Researcher: The target is a SnoaL-like domain-containing protein from Nocardia.

Target sequence: MGTTPIEPRALTEREIGVVTRLLSAGAAGSADYLAQIPSARIIATWGAGSPSVDVVVSAASATASGVTDGIFASGGVTDRAGAPIGEVMLWVEHGRLSAIEYAWYTDARPTSLPDPAQIEV

Starting binder sequence: MTPAEELREAAREYLETRDSDAFKPFRSYVDDKELRRMVESLYFILQRGKGGSDTDRPRALAAVRRLLDELDQ

In silico complex, binder last:
């Protein structure tokens, strides 16, 4: 069961792009989660070298109201030929971003999140 | 049996029956946060493929096989 703590860091450009893509569907609460991105920090990976990560958001940031914990938004990931290669999921807890998960269907675990353009929302 | 062992048996049942209902009992498993996340994301993936084309079945099988690999660690 493998989360690996890391020194807290801001989201990368790729991570921001993926989260923004997932939130573009406009479900209720999305604007609040978008506003959390600047203060969000990655604090662990789901195994060494995994693109799946745990997220914390500052207690000072506004929370999204009226939403339940769990998977808030998701998108299927396809390769250039249109074949399904995985699923990305955005987790929330207590109205705050809590994880970005990339589940892969390929033989090897990917080392980075997909290009946002590969995500169908 | 431990919850992880029960989940492993459910994964094997899914591989034989191809029915995601094998995982349904574990969706309310709140006391182990990491195990709960594994089950919820797996169930979510399996439901997206339910009733889909033949290409959706290989995705589901890969996800379940990956779960078994994680549990064996």
């Amino acid at each position: 069961m493998g989360t690996t703590p890391i020194e807290p860091r801001a989201l990368t450009e790729r991570e921001i792009g993926v989260v923004t893509r997932l939130l573009s569907a406009g479900a209720a609460g999305s604007a609040d989660y978008l506003a959390q991105i600047p203060s969000a920090r990655i604090i662990a990976t789901w195994g060494a070298g995994s693109p799946s990560v745990d997220v914390v958001v500052s207690a000072a940031s506004a929370t999204a109201s009226g939403v339940t914990d769990g998977i808030f938004a998701s998108g299927g990931v396809t390769d250039r030929a249109g074949a399904p290669i995985g699923e990305v999921m955005l987790w929330v807890e207590h109205g705050r971003l809590s994880a970005i998960e990339y589940a892969w269907y390929t033989d090897a675990r990917p080392t980075s999140l997909p290009d946002p353009a590969q995500i169908e929302v | 049996m431990t919850p992880a062992e029960e989940l492993r048996e459910a994964a094997r049942e899914y591989l034989e029956t191809r029915d995601s209902d094998a995982f349904k009992p574990f969706r309310s498993y709140v006391d182990d946060k990491e195990l709960r996340r594994m089950v919820e994301s797996l169930y979510f993936i399996l439901q997206r493929g339910k009733g889909g084309s033949d290409t959706d079945r290989p995705r589901a099988l890969a996800a379940v096989r990956r779960l078994l690999d994680e549990l064996d660690q």

Modeller: Every structure and binding outcome discussed here is a computational prediction, not a measurement.

Researcher: The first variant makes R48F and A62F in the binder. R48 forms a salt bridge with target E87, and A62 only grazes target Y105. What happens?

Modeller: Predicted affinity is about the same, so the starting design remains the incumbent. F62 rests against Y105, but F48 has no lasting target contact, and binder R66 loses its hydrogen bond to the backbone of target W104. Gains and losses may cancel.

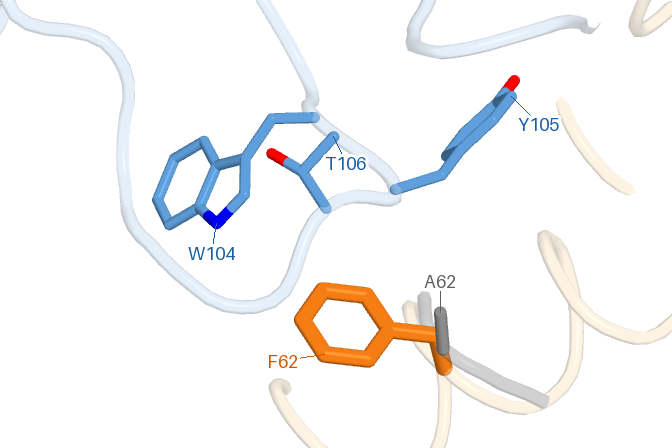
A62F beside target W104, Y105 and T106, with the old side chain gray, the new one orange and target residues blue. In every panel, a dashed line is a polar contact in that particular model; a bond that most other predictions lack is treated as absent in the text.

Researcher: What about E34L with R66N? E34 touches target M1, while R66 lies against target A103 and W104 and hydrogen-bonds to the latter's backbone.

Modeller: The pair is predicted to stabilize the complex and is carried forward. L34 nestles against target M1, G2, T3 and W46, and N66 hydrogen-bonds to the target backbone at W104 and T106. Binder R37 also gains links to target E93 and S98. Leucine plausibly suits the greasy methionine and tryptophan, and an amide suits exposed backbone, but neither substitution can be credited alone.

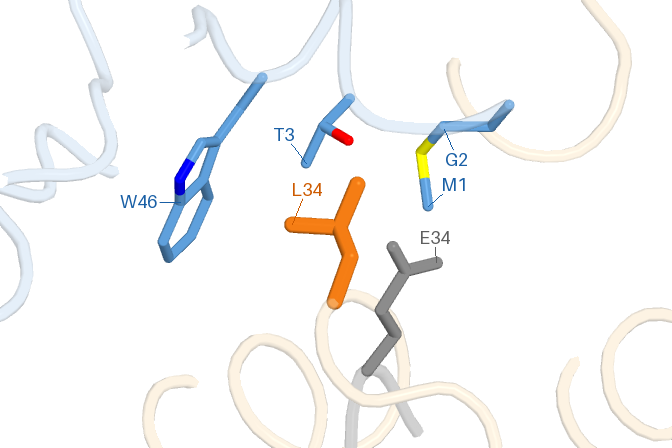
E34L with target M1, G2, T3 and W46.

Researcher: Binder E40 leans on target W91. How does E40I fare?

Modeller: It is predicted to be harmless but brings no gain, and the incumbent stays. Isoleucine leans on the same tryptophan, which suggests that this contact does not need a charge.

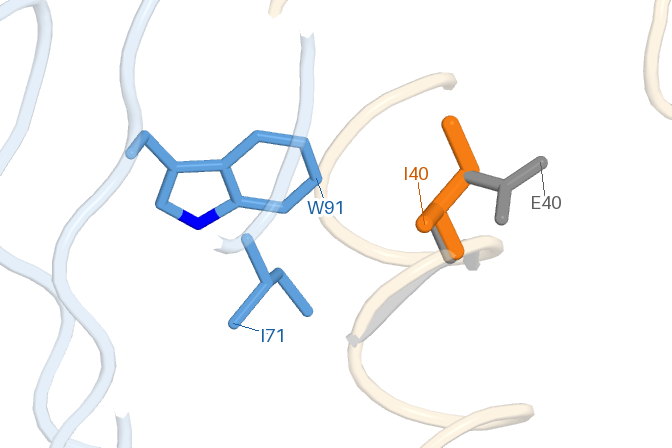
E40I near target I71 and W91.

Researcher: And A4R? That alanine, in the binder's first helix, has no consistent contact with the target.

Modeller: Predicted affinity hardly moves, so the variant is set aside. R4 reaches target M1 and hydrogen-bonds to its backbone, but holding a potentially mobile chain end may be worth little by itself.

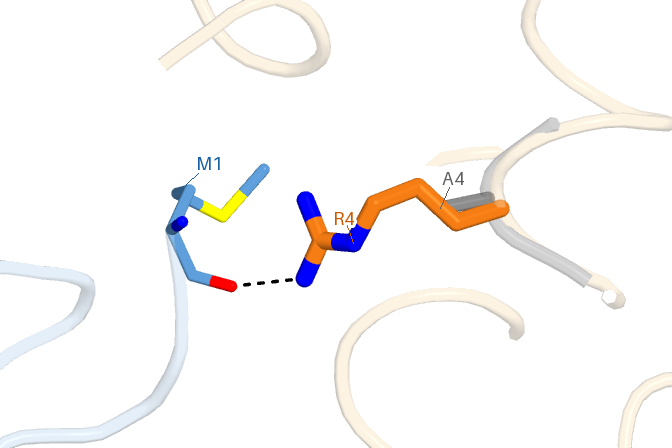
A4R beside target M1.

Researcher: Suppose L34Y, R37S and R59Y come together. L34 sits against the target's first three residues and W46. R37 touches target W46 and W91, forms salt bridges with D54 and E93, and hydrogen-bonds to S98. R59 rests on target P84 and Y105.

Modeller: That is predicted to destabilize the complex severely, and the incumbent stands. The binder cannot be placed reliably, so there are no new contacts to describe. Losing the R37 network is a plausible cause, though either tyrosine could contribute.

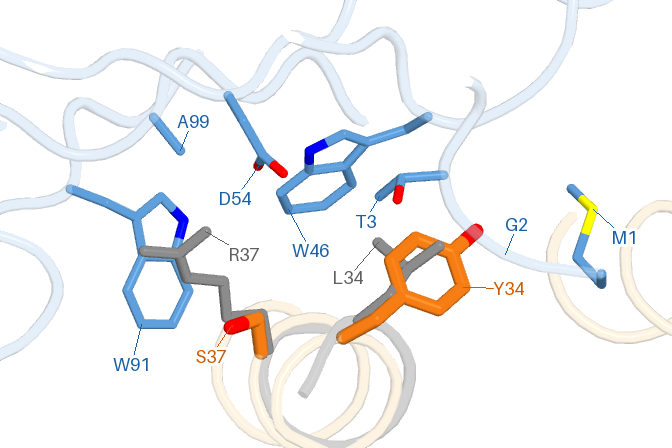
R37S and L34Y among target residues including M1, W46, D54 and W91.

Researcher: In the binder's fourth helix, A63 touches target Y105. What does A63F do?

Modeller: Predicted affinity rises, and this variant becomes the incumbent. F63 contacts target A103 as well as Y105, so the ring probably covers a nonpolar patch that a methyl group cannot span.

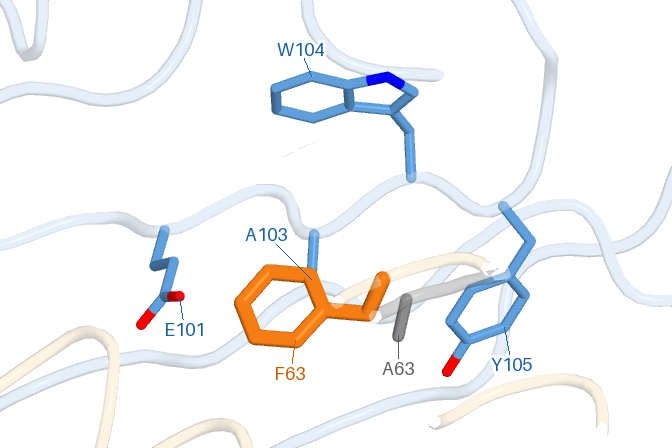
A63F with target E101, A103, W104 and Y105.

Researcher: How about I45V, in the third helix? In the incumbent, I45 only brushes target A103 and Y105.

Modeller: It is predicted to be very harmful, so isoleucine stays. Valine retains just a faint contact with Y105. Such a small change in contacts does not explain so large a loss, although valine's poorer fit to helices may play a part.

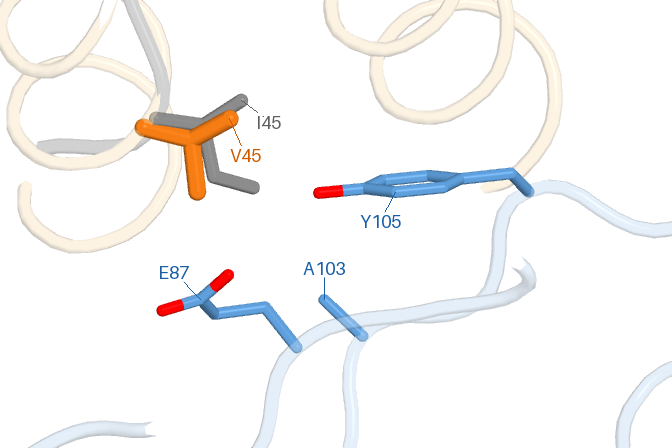
I45V near target E87, A103 and Y105.

Researcher: Binder L35 makes glancing contact with target M1. What comes of L35F?

Modeller: Predicted affinity falls, and the leucine is retained. F35 actually sits more fully against M1, so the target contacts do not account for the result. The ring might crowd the binder's own helices.

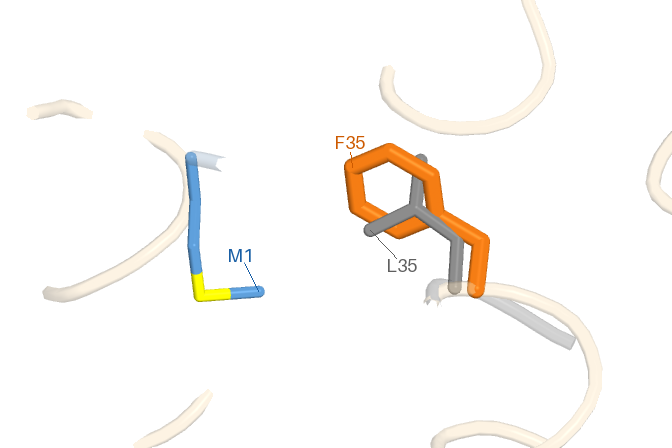
L35F beside target M1.

Researcher: What about R65M? That arginine, in the fourth helix, forms a salt bridge with target D107.

Modeller: The substitution is predicted to destabilize the complex and is dropped. M65 finds no persistent partner on the target. The likely cost is the charge pairing, which neutral methionine cannot supply.

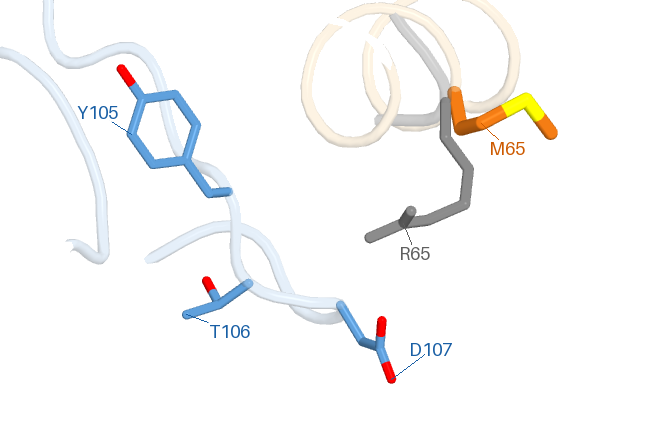
R65M with target Y105, T106 and D107.

Researcher: Another variant combines S41H, N66Y and L71Y. S41 touches target M89 and hydrogen-bonds to E101, N66 bonds to the target backbone at W104 and T106, and L71 rests on target M1.

Modeller: Predicted affinity falls steeply, and none of these is kept. No trustworthy bound arrangement emerges. Rings may be too bulky where the compact S41 and N66 make their hydrogen bonds, but the three effects cannot be separated.

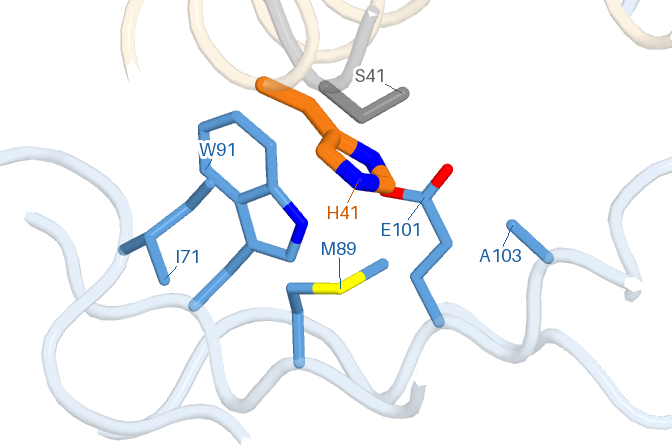
S41H among target I71, M89, W91, E101 and A103.

Researcher: Q73, at the binder's C-terminus, just skims target M1. How does Q73F do?

Modeller: It is predicted to be harmful, leaving the incumbent in place. F73 settles on no target residue. The contacts say little here, though an exposed hydrophobic ring may be less favorable than a polar glutamine.

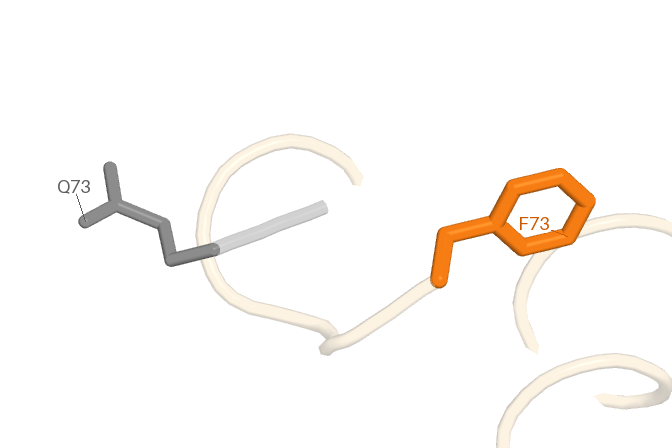
Q73F, with the old binder laid onto the new pose and no target residue close enough to draw.

Researcher: Binder E70 lies against target M1 and W104 and forms a salt bridge with target R109. What follows from E70K?

Modeller: A large fall in predicted affinity, so glutamate stays. Lysine still touches M1 and W104, but the salt bridge is gone. Since the packing survives, the likely problem is swapping attraction to R109 for repulsion.

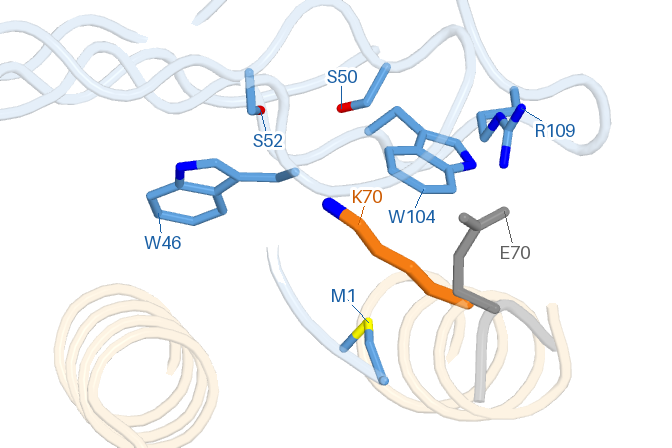
E70K with target residues including M1, W104 and R109.

Researcher: And L34H on its own? The leucine covers target M1, G2, T3 and W46.

Modeller: This one is predicted to destabilize the complex and is not adopted. Histidine keeps G2, T3 and W46 but lets go of M1, and binder R37 loses its hydrogen bond to target S98. A flat, polar ring seems to fill this spot less well than leucine.

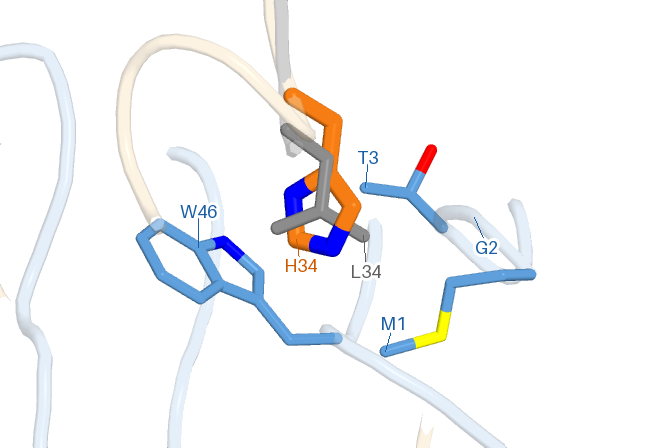
L34H against target M1, G2, T3 and W46.

Researcher: What if A4R is combined with F44H and R48K? A4 has no regular target partner, F44 lies on target I71, S74 and M89, and R48 pairs with target E87.

Modeller: Together they are predicted to be helpful, and all three enter the incumbent. H44 and K48 preserve the old contacts, and each adds a hydrogen bond to target S74. R4 bonds to the backbone of target M1, as does the backbone of binder E70. A4R alone makes no clear difference in an earlier design, which hints that satisfying the S74 hydroxyl matters, but the substitutions may act jointly.

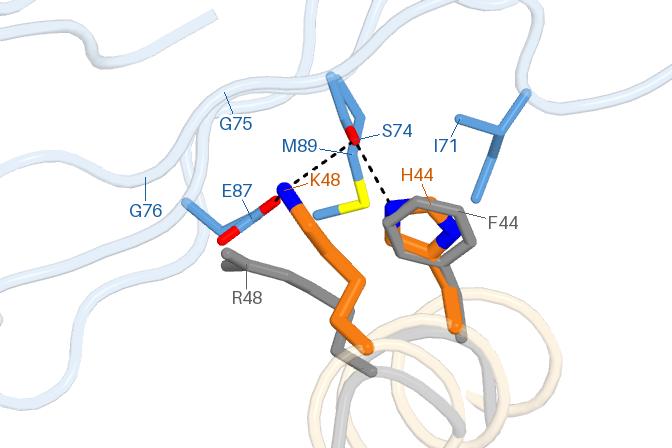
F44H and R48K with target residues including I71, S74, E87 and M89.

Researcher: Consider R4L with L34M. R4 touches target M1 and bonds to its backbone, while L34 spans target M1, G2, T3 and W46.

Modeller: The pair is predicted to be strongly harmful and is discarded. L4 scarcely reaches M1, and M34 keeps only W46. The hydrogen bonds from binder R37 to target S98 and from binder E70 to target M1 also vanish. Both substitutions may loosen the hold on the target's N-terminus.

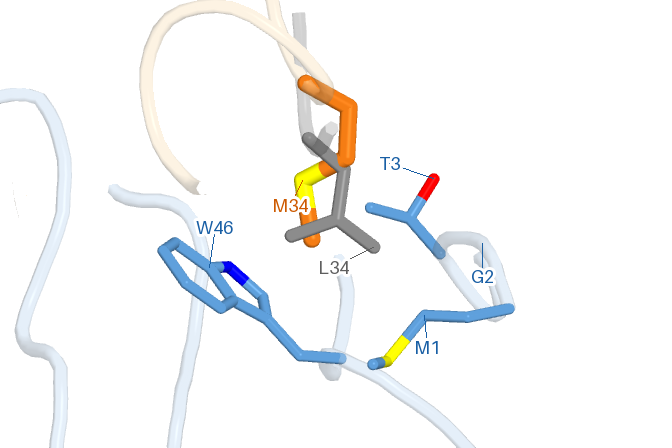
L34M near target M1, G2, T3 and W46.

Researcher: How about R37T, R59M and A62S? R37 now rests on target W46 and W91, pairs with D54 and hydrogen-bonds to S98. R59 and A62 both touch target Y105.

Modeller: Predicted affinity falls sharply, so the incumbent holds. T37 still touches both tryptophans but loses D54 and S98. M59 and S62 remain on Y105, and M59 also meets target P84. The missing polar links at position 37 are a reasonable suspect, though this variant does not isolate them.

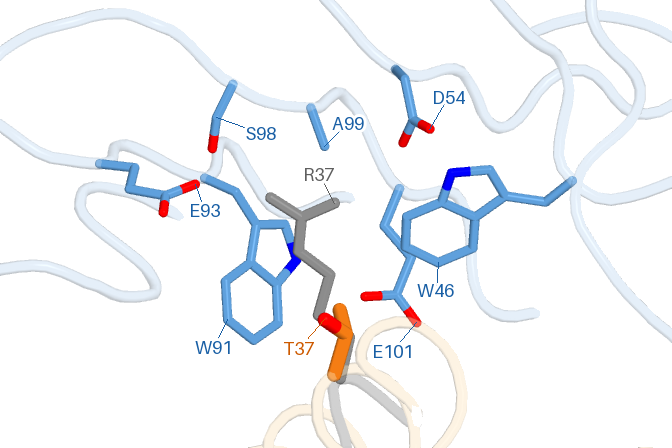
R37T among target residues including W46, D54, W91 and S98.

Researcher: Take L34I, N66S and E70F. L34 contacts the target's N-terminus and W46, and N66 bonds to the target backbone at W104 and T106. E70 engages target M1, W104 and R109.

Modeller: The combination is predicted to destabilize the complex greatly and is not kept. I34 retains only T3 and W46, S66 bonds to W104 but not T106, and F70 merely touches M1. The lost R109 salt bridge could matter, as E70K suggests, but all three sites give something up.

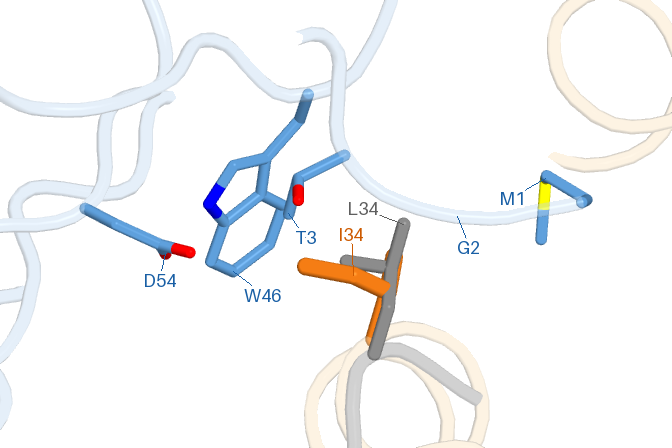
L34I with target M1, G2, T3, W46 and D54.

Researcher: Binder R59 lies against target Y105. What does R59G do?

Modeller: Predicted affinity falls a long way, and arginine stays. Glycine hardly touches Y105, and binder E70 loses its backbone bond to target M1, although binder I45 and F63 pick up contacts with target E87 and Y105, respectively. Glycine probably both removes useful packing and makes the fourth helix less stable.

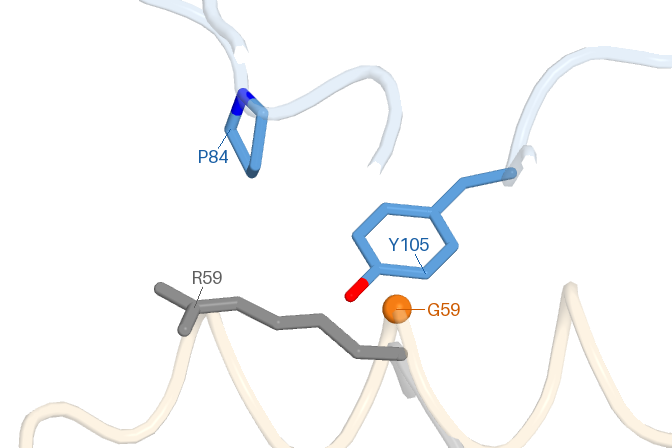
R59G beside target P84 and Y105.

Researcher: Which design comes out best overall?

Modeller: The incumbent carrying A4R, E34L, F44H, R48K, A63F and R66N. Its predicted binding is far better than that of the starting design, and its interface is modelled with confidence.

Final binder sequence: MTPREELREAAREYLETRDSDAFKPFRSYVDDKLLRRMVESLYHILQKGKGGSDTDRPRALAFVRNLLDELDQ

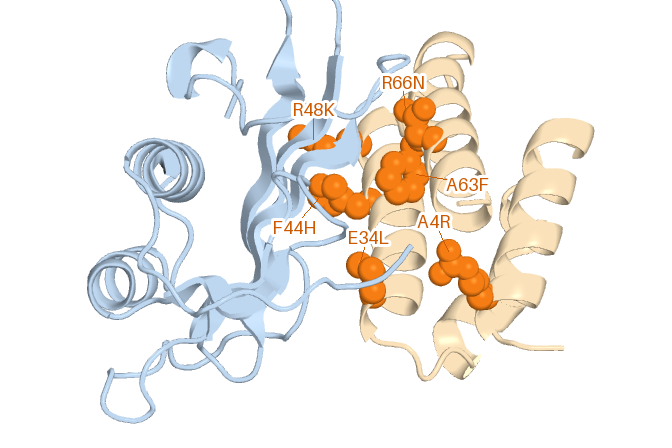
The whole final complex, with the target pale blue, the binder pale orange and the side chains that differ from the start as orange spheres.

Researcher: So what does this target want from a binder?

Modeller: The predictions favor an interface carried by the binder's third and fourth helices. On the third, they prefer leucine at 34, against the target's N-terminus and W46, and isoleucine over valine at 45. With less certainty, because the evidence comes from combined substitutions, they favor arginine at 37 reaching target D54 and S98, a small polar residue at 41 facing target E101, and hydrogen-bonding side chains at 44 and 48 beside target S74, with 48 positive for target E87. Position 40 accepts either glutamate or isoleucine.

On the fourth helix, they favor arginine at 59 and an aromatic ring at 63 over the target's A103 and Y105 patch, and probably asparagine at 66 for the neighboring target backbone. Charges are best matched, with positive at 65 for target D107 and negative at 70 for target R109.

They argue against breaking those charge pairs, putting glycine at 59, or adding phenylalanine at 35 or 73. Extra contact alone does not ensure higher predicted affinity, and a lightly touching residue such as binder I45 is not necessarily free to change.